Engineer: How does this 65-residue minibinder sit on its target, an AraC-type DNA-binding protein from Balneolaceae?

Target: MSAESLHISESVERLNANLRQVAQVVEWADLMGYQNPKKFSRRFLRHYAVRPCRMLVSVRLQSIYKLLKAGQYSNFEIARRHSLPDEKALNKFVNYHLGCCPSKLEAMNEDRFEEKMEKFGSKIR

Starting binder: EEEARRMLRRVIRRIDERVARGEVSPAEQRFAYGRAALFALARFGVPLERAQELVREVAREVARE

The two are predicted to dock like this:
Amino acid sequence: MSAESLHISESVERLNANLRQVAQVVEWADLMGYQNPKKFSRRFLRHYAVRPCRMLVSVRLQSIYKLLKAGQYSNFEIARRHSLPDEKALNKFVNYHLGCCPSKLEAMNEDRFEEKMEKFGSKIR
Amino acid sequence: EEEARRMLRRVIRRIDERVARGEVSPAEQRFAYGRAALFALARFGVPLERAQELVREVAREVARE
């Protein structure tokens, strides 16, 4: 049977199910069965009209926000669930992309978080 | 799906207000709507085609307010 790549429409669902293992586009492409990450990226861009690196960060940030709001995991476990080695790495990731620490992110209501994510998408290509 | 609609109402209302204030062009508005559909996909797992349909439905509802 064919070992061909999965359909690109499944890519975001598969990413969400594998955040422990996937933090980079090359890993995402591999998850989807693409031998060539450039082919994955071109198909992704054609289908979603956004570069896969942008979607990857968006999905990771939204998952992190969800878990912070749920309050069931320590920041260390949240980091581990997103392919980050420890809490320090989680802090750097959130601060780099959103300009705030995980504590401030946790304090944001959904409206404020959504506004933050909109500015992220419009200011950073 | 109801959570996605609630989020989209918040996001689209903000986009439309910026357009009304002249801060966002109609072309930028279309791009912002596209990003909103991607938020619904990324956050709630709503398939892209459905998310785009939801954005259109919500945009019409918000415009009638």

Analyst: The structures and outcomes here are model predictions, plausible but untested by experiment. On binder helix 1, Arg10, Arg14 and Arg18 form salt bridges across the target's acidic Glu110, Asp111, Glu114 and Glu118, while Met7 rests against Glu114. Helix 2 lays Leu38, Phe39 and Leu41 on a more hydrophobic surface, including target Val12, Tyr48, Met55 and Met117. Helix 3 adds Leu48, against target Tyr48.

Engineer: After F39I, does the binder hold the target more or less tightly?

Analyst: Less tightly, the model predicts. Phe39 lies against target Met117 and Glu118, whereas isoleucine only grazes Gln62 and Glu118, probably lacking the ring's reach. The starting design remains our baseline, the best so far.

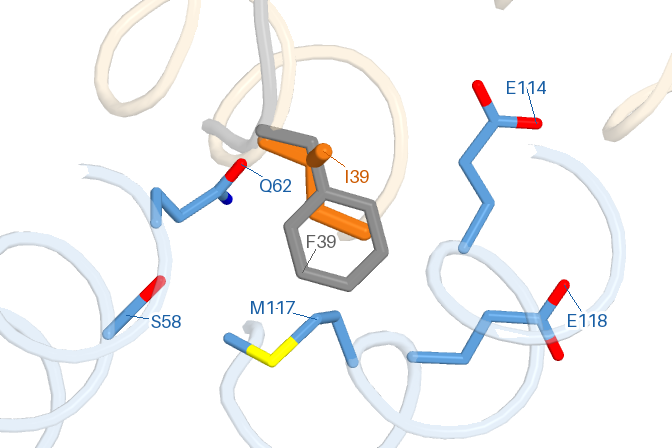
F39I near target Gln62, Met117 and Glu118, with the old side chain gray, the new one orange and target residues blue. Each close-up shows one of several predicted models, with close polar atoms joined by dashes; a bond that most other predictions lack is treated as absent in the text.

Engineer: Tell me plainly whether M7R helps or harms.

Analyst: It harms predicted binding badly. Met7's contact with target Glu114 gives way to an arginine variant that cannot be placed reliably. Positive charge would seem to suit this acidic patch, so the contacts leave the loss unexplained.

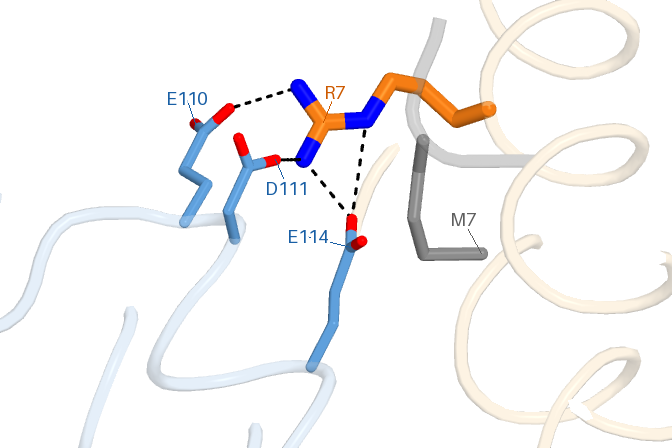
M7R beside target Glu110, Asp111 and Glu114.

Engineer: Assess whether A42Y damages binding.

Analyst: It does; predicted binding suffers. Ala42, on helix 2, sits loosely among target Val12, Met55, Val59 and Gln62. With tyrosine the arrangement is uncertain; its hydroxyl-tipped ring may fit poorly there.

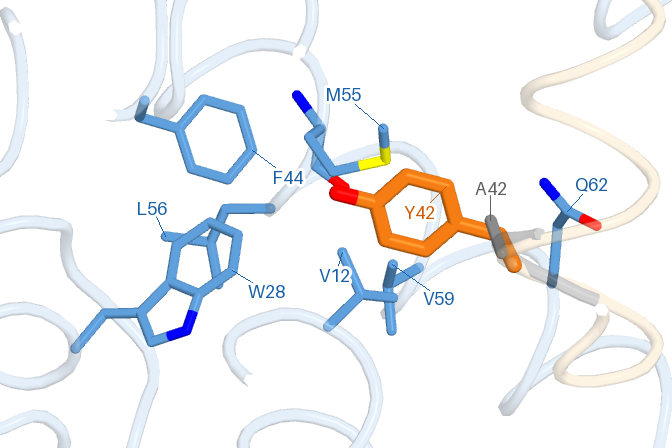
A42Y laid onto the earlier pose, near target Val12, Met55, Val59 and Gln62.

Engineer: Does L41I+L48D hurt?

Analyst: Yes, computed binding weakens. Ile41 keeps target Val12 but loses Tyr48, while Asp48 meets target Ser9 and Tyr48. Reduced hydrophobic cover could be responsible, through either change.

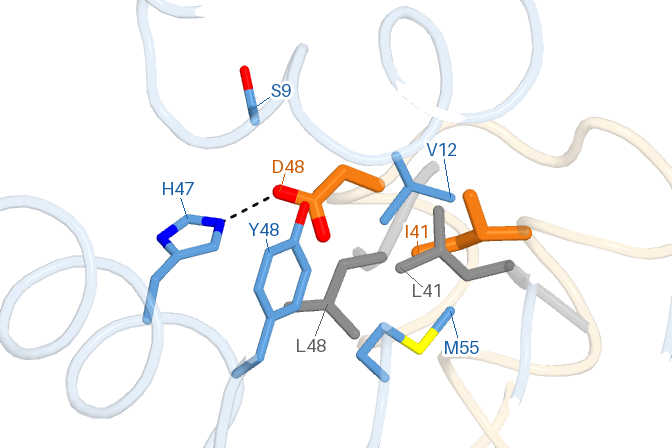
L41I+L48D with target Ser9, Val12 and Tyr48.

Engineer: Is binding stronger or weaker after V11H?

Analyst: Weaker, by prediction. Val11, on helix 1, just brushes target Glu114. Histidine presses against Glu114 and Glu118 and hydrogen-bonds to the latter, so the added contacts don't account for the result.

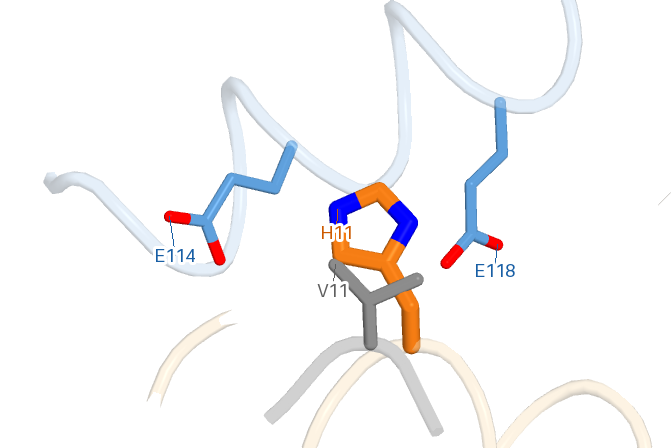
V11H beside target Glu114 and Glu118.

Engineer: Does M7I+R10A help or harm?

Analyst: It is expected to harm greatly, and no dependable complex emerges. Alanine cannot make Arg10's salt bridges to target Glu110 and Glu114, a plausible cost, but Met7 is replaced too.

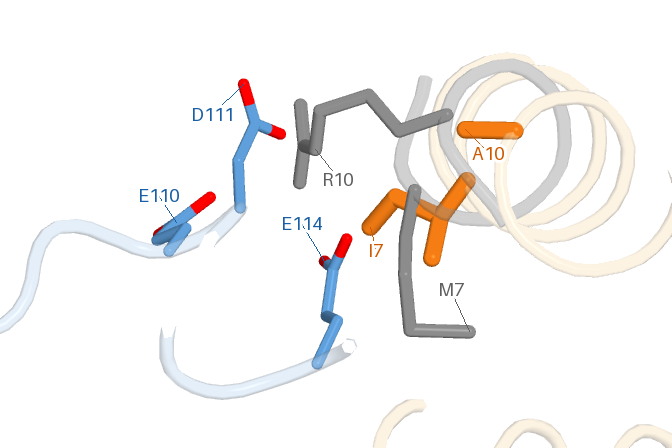
M7I+R10A near target Glu110, Asp111 and Glu114.

Engineer: Is A42V damaging?

Analyst: It isn't; predicted binding improves. Where alanine hardly reaches, valine nestles against target Val59 and Gln62, probably filling spare room with a compact hydrophobic group. Binder Leu41 loses target Tyr48, but binder Leu48 gains His47. This variant becomes the baseline.

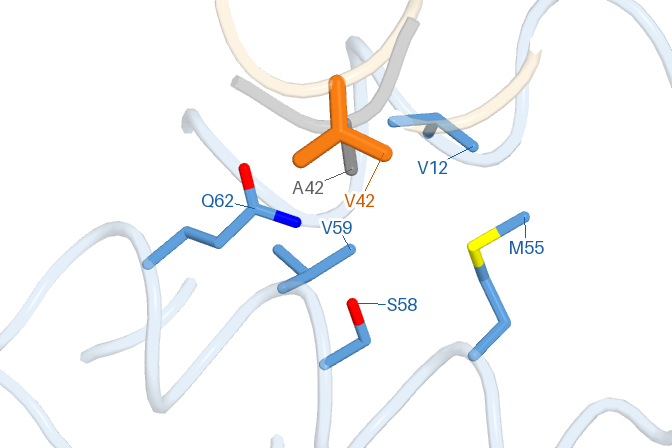
A42V among target Met55, Val59 and Gln62.

Engineer: With Val42 carried forward, does F39E hurt?

Analyst: Yes, severely in the model. Phe39 now touches target Gln62 and Met117; glutamate keeps only a hydrogen bond to Gln62. It likely sacrifices hydrophobic contact while bringing negative charge near the target's glutamates.

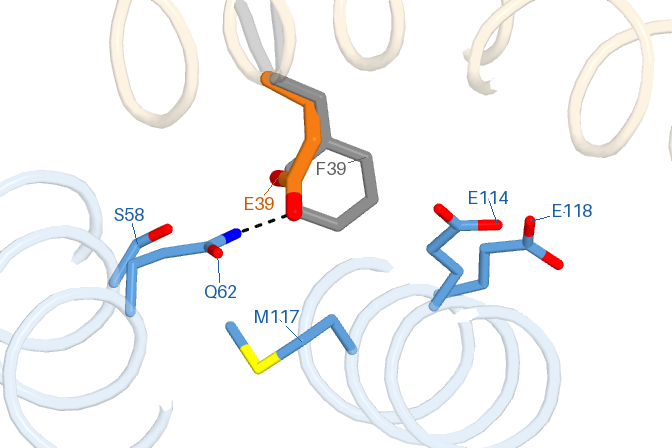
F39E near target Gln62, Glu114, Met117 and Glu118.

Engineer: Is the grip tighter or looser after L38I+L41Y?

Analyst: Much looser, the prediction says. Ile38 keeps target Met55 and trades Val50 for Val12 and Tyr48, while Tyr41 adds Glu13 to Val12. Binder Phe39 loses Met117 and Val42 loses Val59, suggesting that the pair unsettles helix 2.

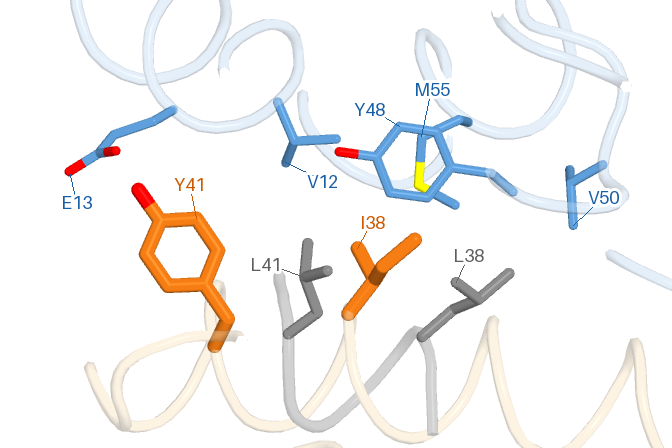
L38I+L41Y with target Val12, Glu13, Tyr48 and Met55.

Engineer: Is F39D+L48F a help or a harm?

Analyst: A large predicted harm. Asp39 loses target Met117 and scarcely reaches Gln62; Phe48 keeps target Tyr48 but loses His47. Binder Arg35 also nears the like-charged target Arg54. An acid at 39 is again suspect, though not isolated here.

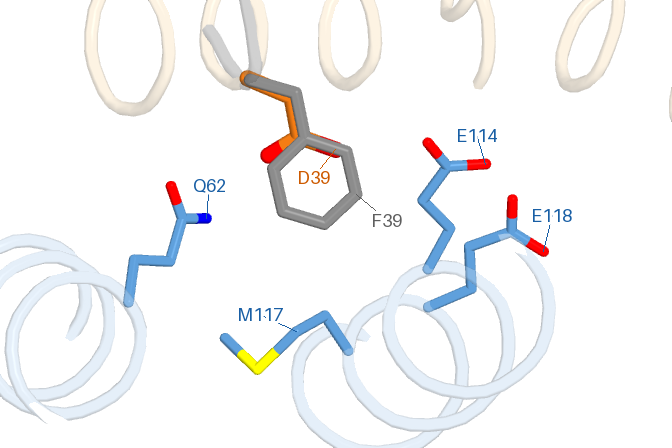
F39D near target Gln62, Met117 and Glu118.

Engineer: Assess whether M7I+R14K does damage.

Analyst: It does; modelled binding drops sharply, with no trustworthy placement. Arg14 bridges target Asp111 and Glu118 and hydrogen-bonds to Asp111's backbone. Lysine keeps the charge but may not sustain that network. Losing Met7 could also explain it.

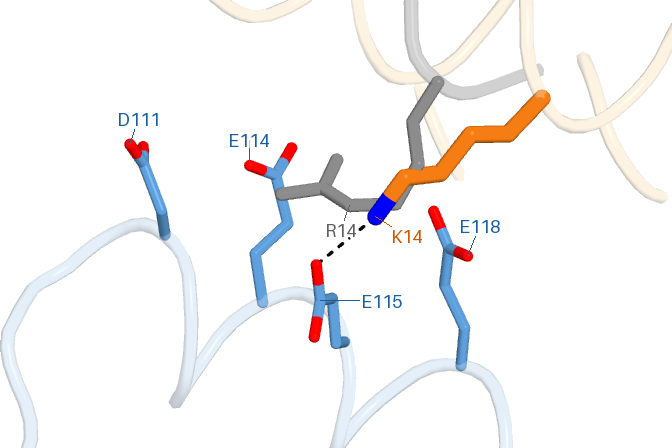
R14K among target Asp111, Glu114, Glu115 and Glu118.

Engineer: Does M7K+R10M hurt?

Analyst: Yes, predicted binding is far weaker, and the docking is uncertain. Moving the positive charge from position 10 to 7 apparently cannot replace Arg10's salt bridges and Met7's contact with target Glu114.

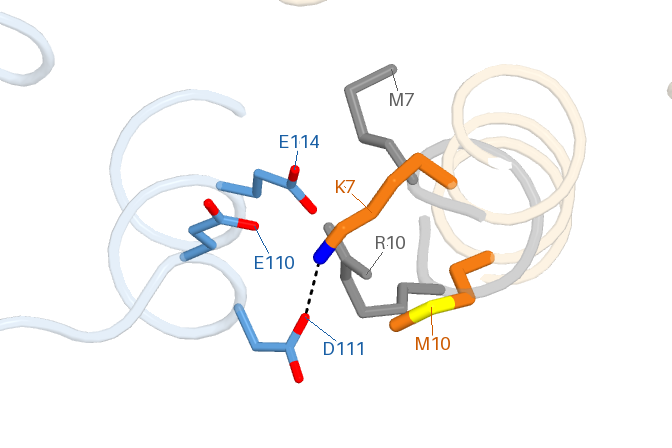
M7K+R10M beside target Glu110, Asp111 and Glu114.

Engineer: After M7F, is affinity higher or lower?

Analyst: Far lower, as computed. Phenylalanine still touches target Glu114, but binder Val11 loses that contact and Arg14 swaps its Asp111 salt bridge for one with Glu114. Methionine's slender, flexible chain may suit this spot better.

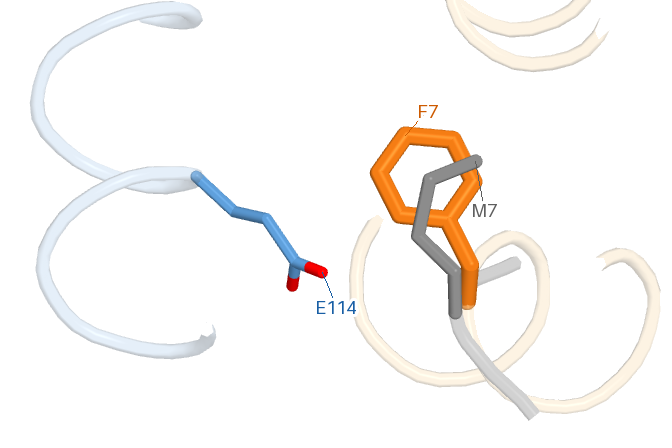
M7F against target Glu114.

Engineer: Plainly, does F39L+R43K help or harm?

Analyst: It harms, according to the model. Leu39 exchanges target Gln62 and Met117 for Glu118. Lys43, on helix 2, touches Gln62 but gives up arginine's salt bridge to Glu114, and binder Arg10 loses Glu110. Either change could be responsible.

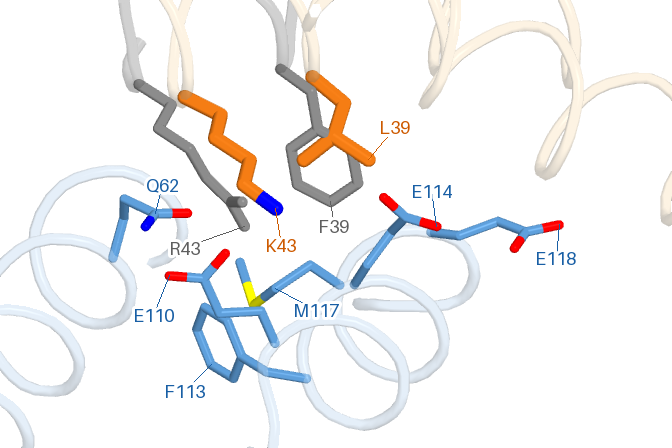
F39L+R43K near target Gln62, Glu114, Met117 and Glu118.

Engineer: Does R10Y+L48Y damage binding?

Analyst: It does; predicted binding suffers heavily. Tyr10 hydrogen-bonds to target Asp111 but forfeits the salt bridges to Glu110 and Glu114. The binder moves, its new Tyr48 gaining target Val12, Glu13 and Met55 while Met7 leaves Glu114. The gains apparently cannot offset the losses on helix 1.

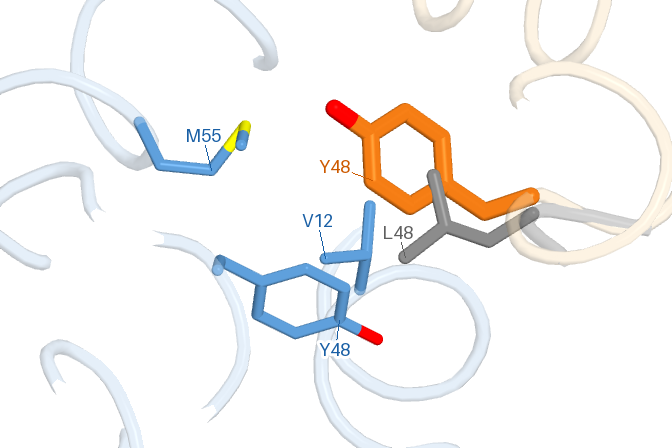
L48Y near target Val12, Tyr48 and Met55, with the old binder laid onto the new pose.

Engineer: Does R35Q+V42F hurt?

Analyst: No, predicted binding is essentially unchanged, and the baseline stands. The binder resettles, with Gln35 on helix 2 leaving target Gly121 and Ser122 to hydrogen-bond with Ser58 and Met117's backbone. Phe42 keeps Val59 and Gln62 and adds Asn16 and Ser63. A ring can thus fit at 42, at least alongside Gln35.

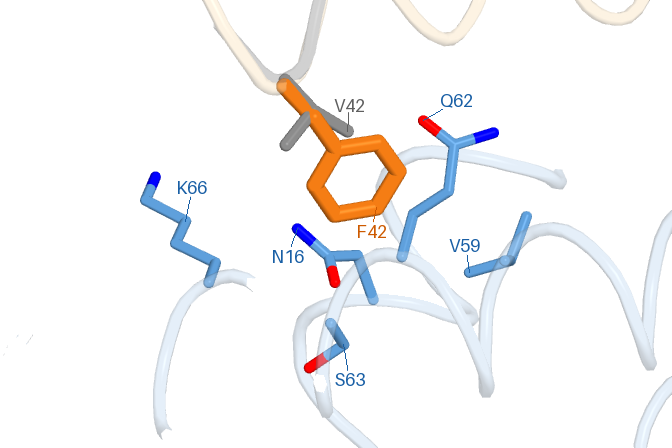
V42F near target Asn16, Val59, Gln62 and Ser63, with the old binder laid onto the new pose.

Engineer: After L38I+F39I, does the binder hold more or less tightly?

Analyst: More tightly, the model predicts, so both changes are kept. Ile38 contacts target Val12, Tyr48 and Met55, while Ile39 keeps Gln62 and releases Met117. The binder repositions, bringing its Phe31 against target Tyr48 and Ala49 and giving Arg14 a salt bridge to Glu114. Each change appeared earlier in a weaker variant, so the benefit probably depends on their combination, perhaps with Val42.

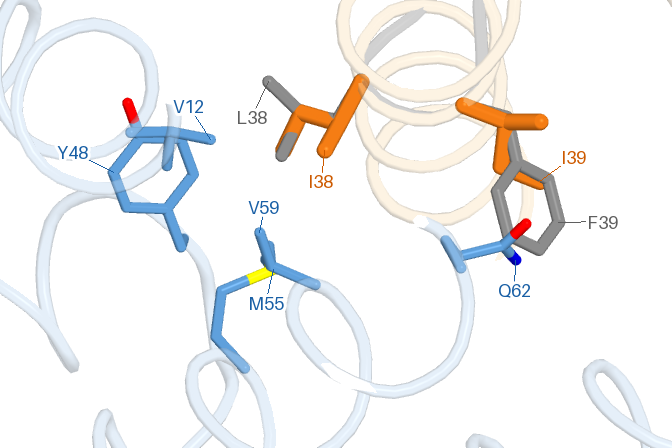
L38I+F39I near target Val12, Tyr48, Met55 and Gln62, with the old binder laid onto the new pose.

Engineer: Which design is best overall?

Analyst: The one carrying L38I+F39I+A42V. Its predicted binding is far better than the starting design's, and its interface is modelled with confidence.

Final binder: EEEARRMLRRVIRRIDERVARGEVSPAEQRFAYGRAAIIALVRFGVPLERAQELVREVAREVARE

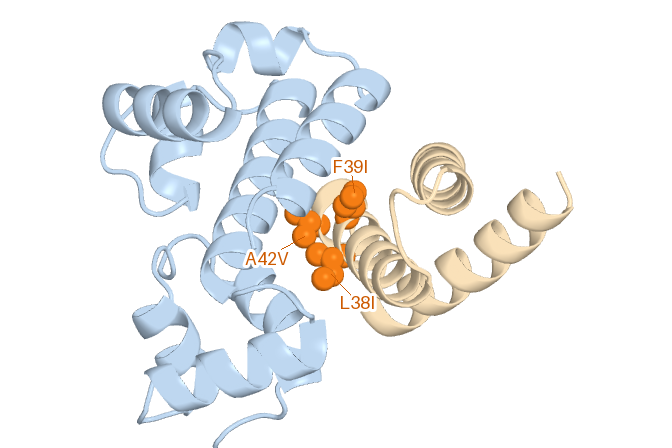
The final complex, with the target pale blue, the binder pale orange and the side chains that differ from the start as orange spheres.

Engineer: What does this target want from a binder?

Analyst: The predictions favor arginines at binder positions 10, 14, 18 and 43, facing the target's acidic stretch from Glu110 to Glu118, though none was changed alone. They also favor methionine at 7, where every variant with a replacement fares much worse, and valine over histidine at 11.

On helix 2, they favor compact, branched hydrophobic side chains: Ile38 against target Val12, Tyr48 and Met55, Ile39 against Gln62, and Val42 against Val59 and Gln62. Binder Phe31, Leu41 and Leu48 complete that face. They argue against acids at 39, tyrosine at 42, and assuming that isoleucine at 38 or 39 helps regardless of its neighbours.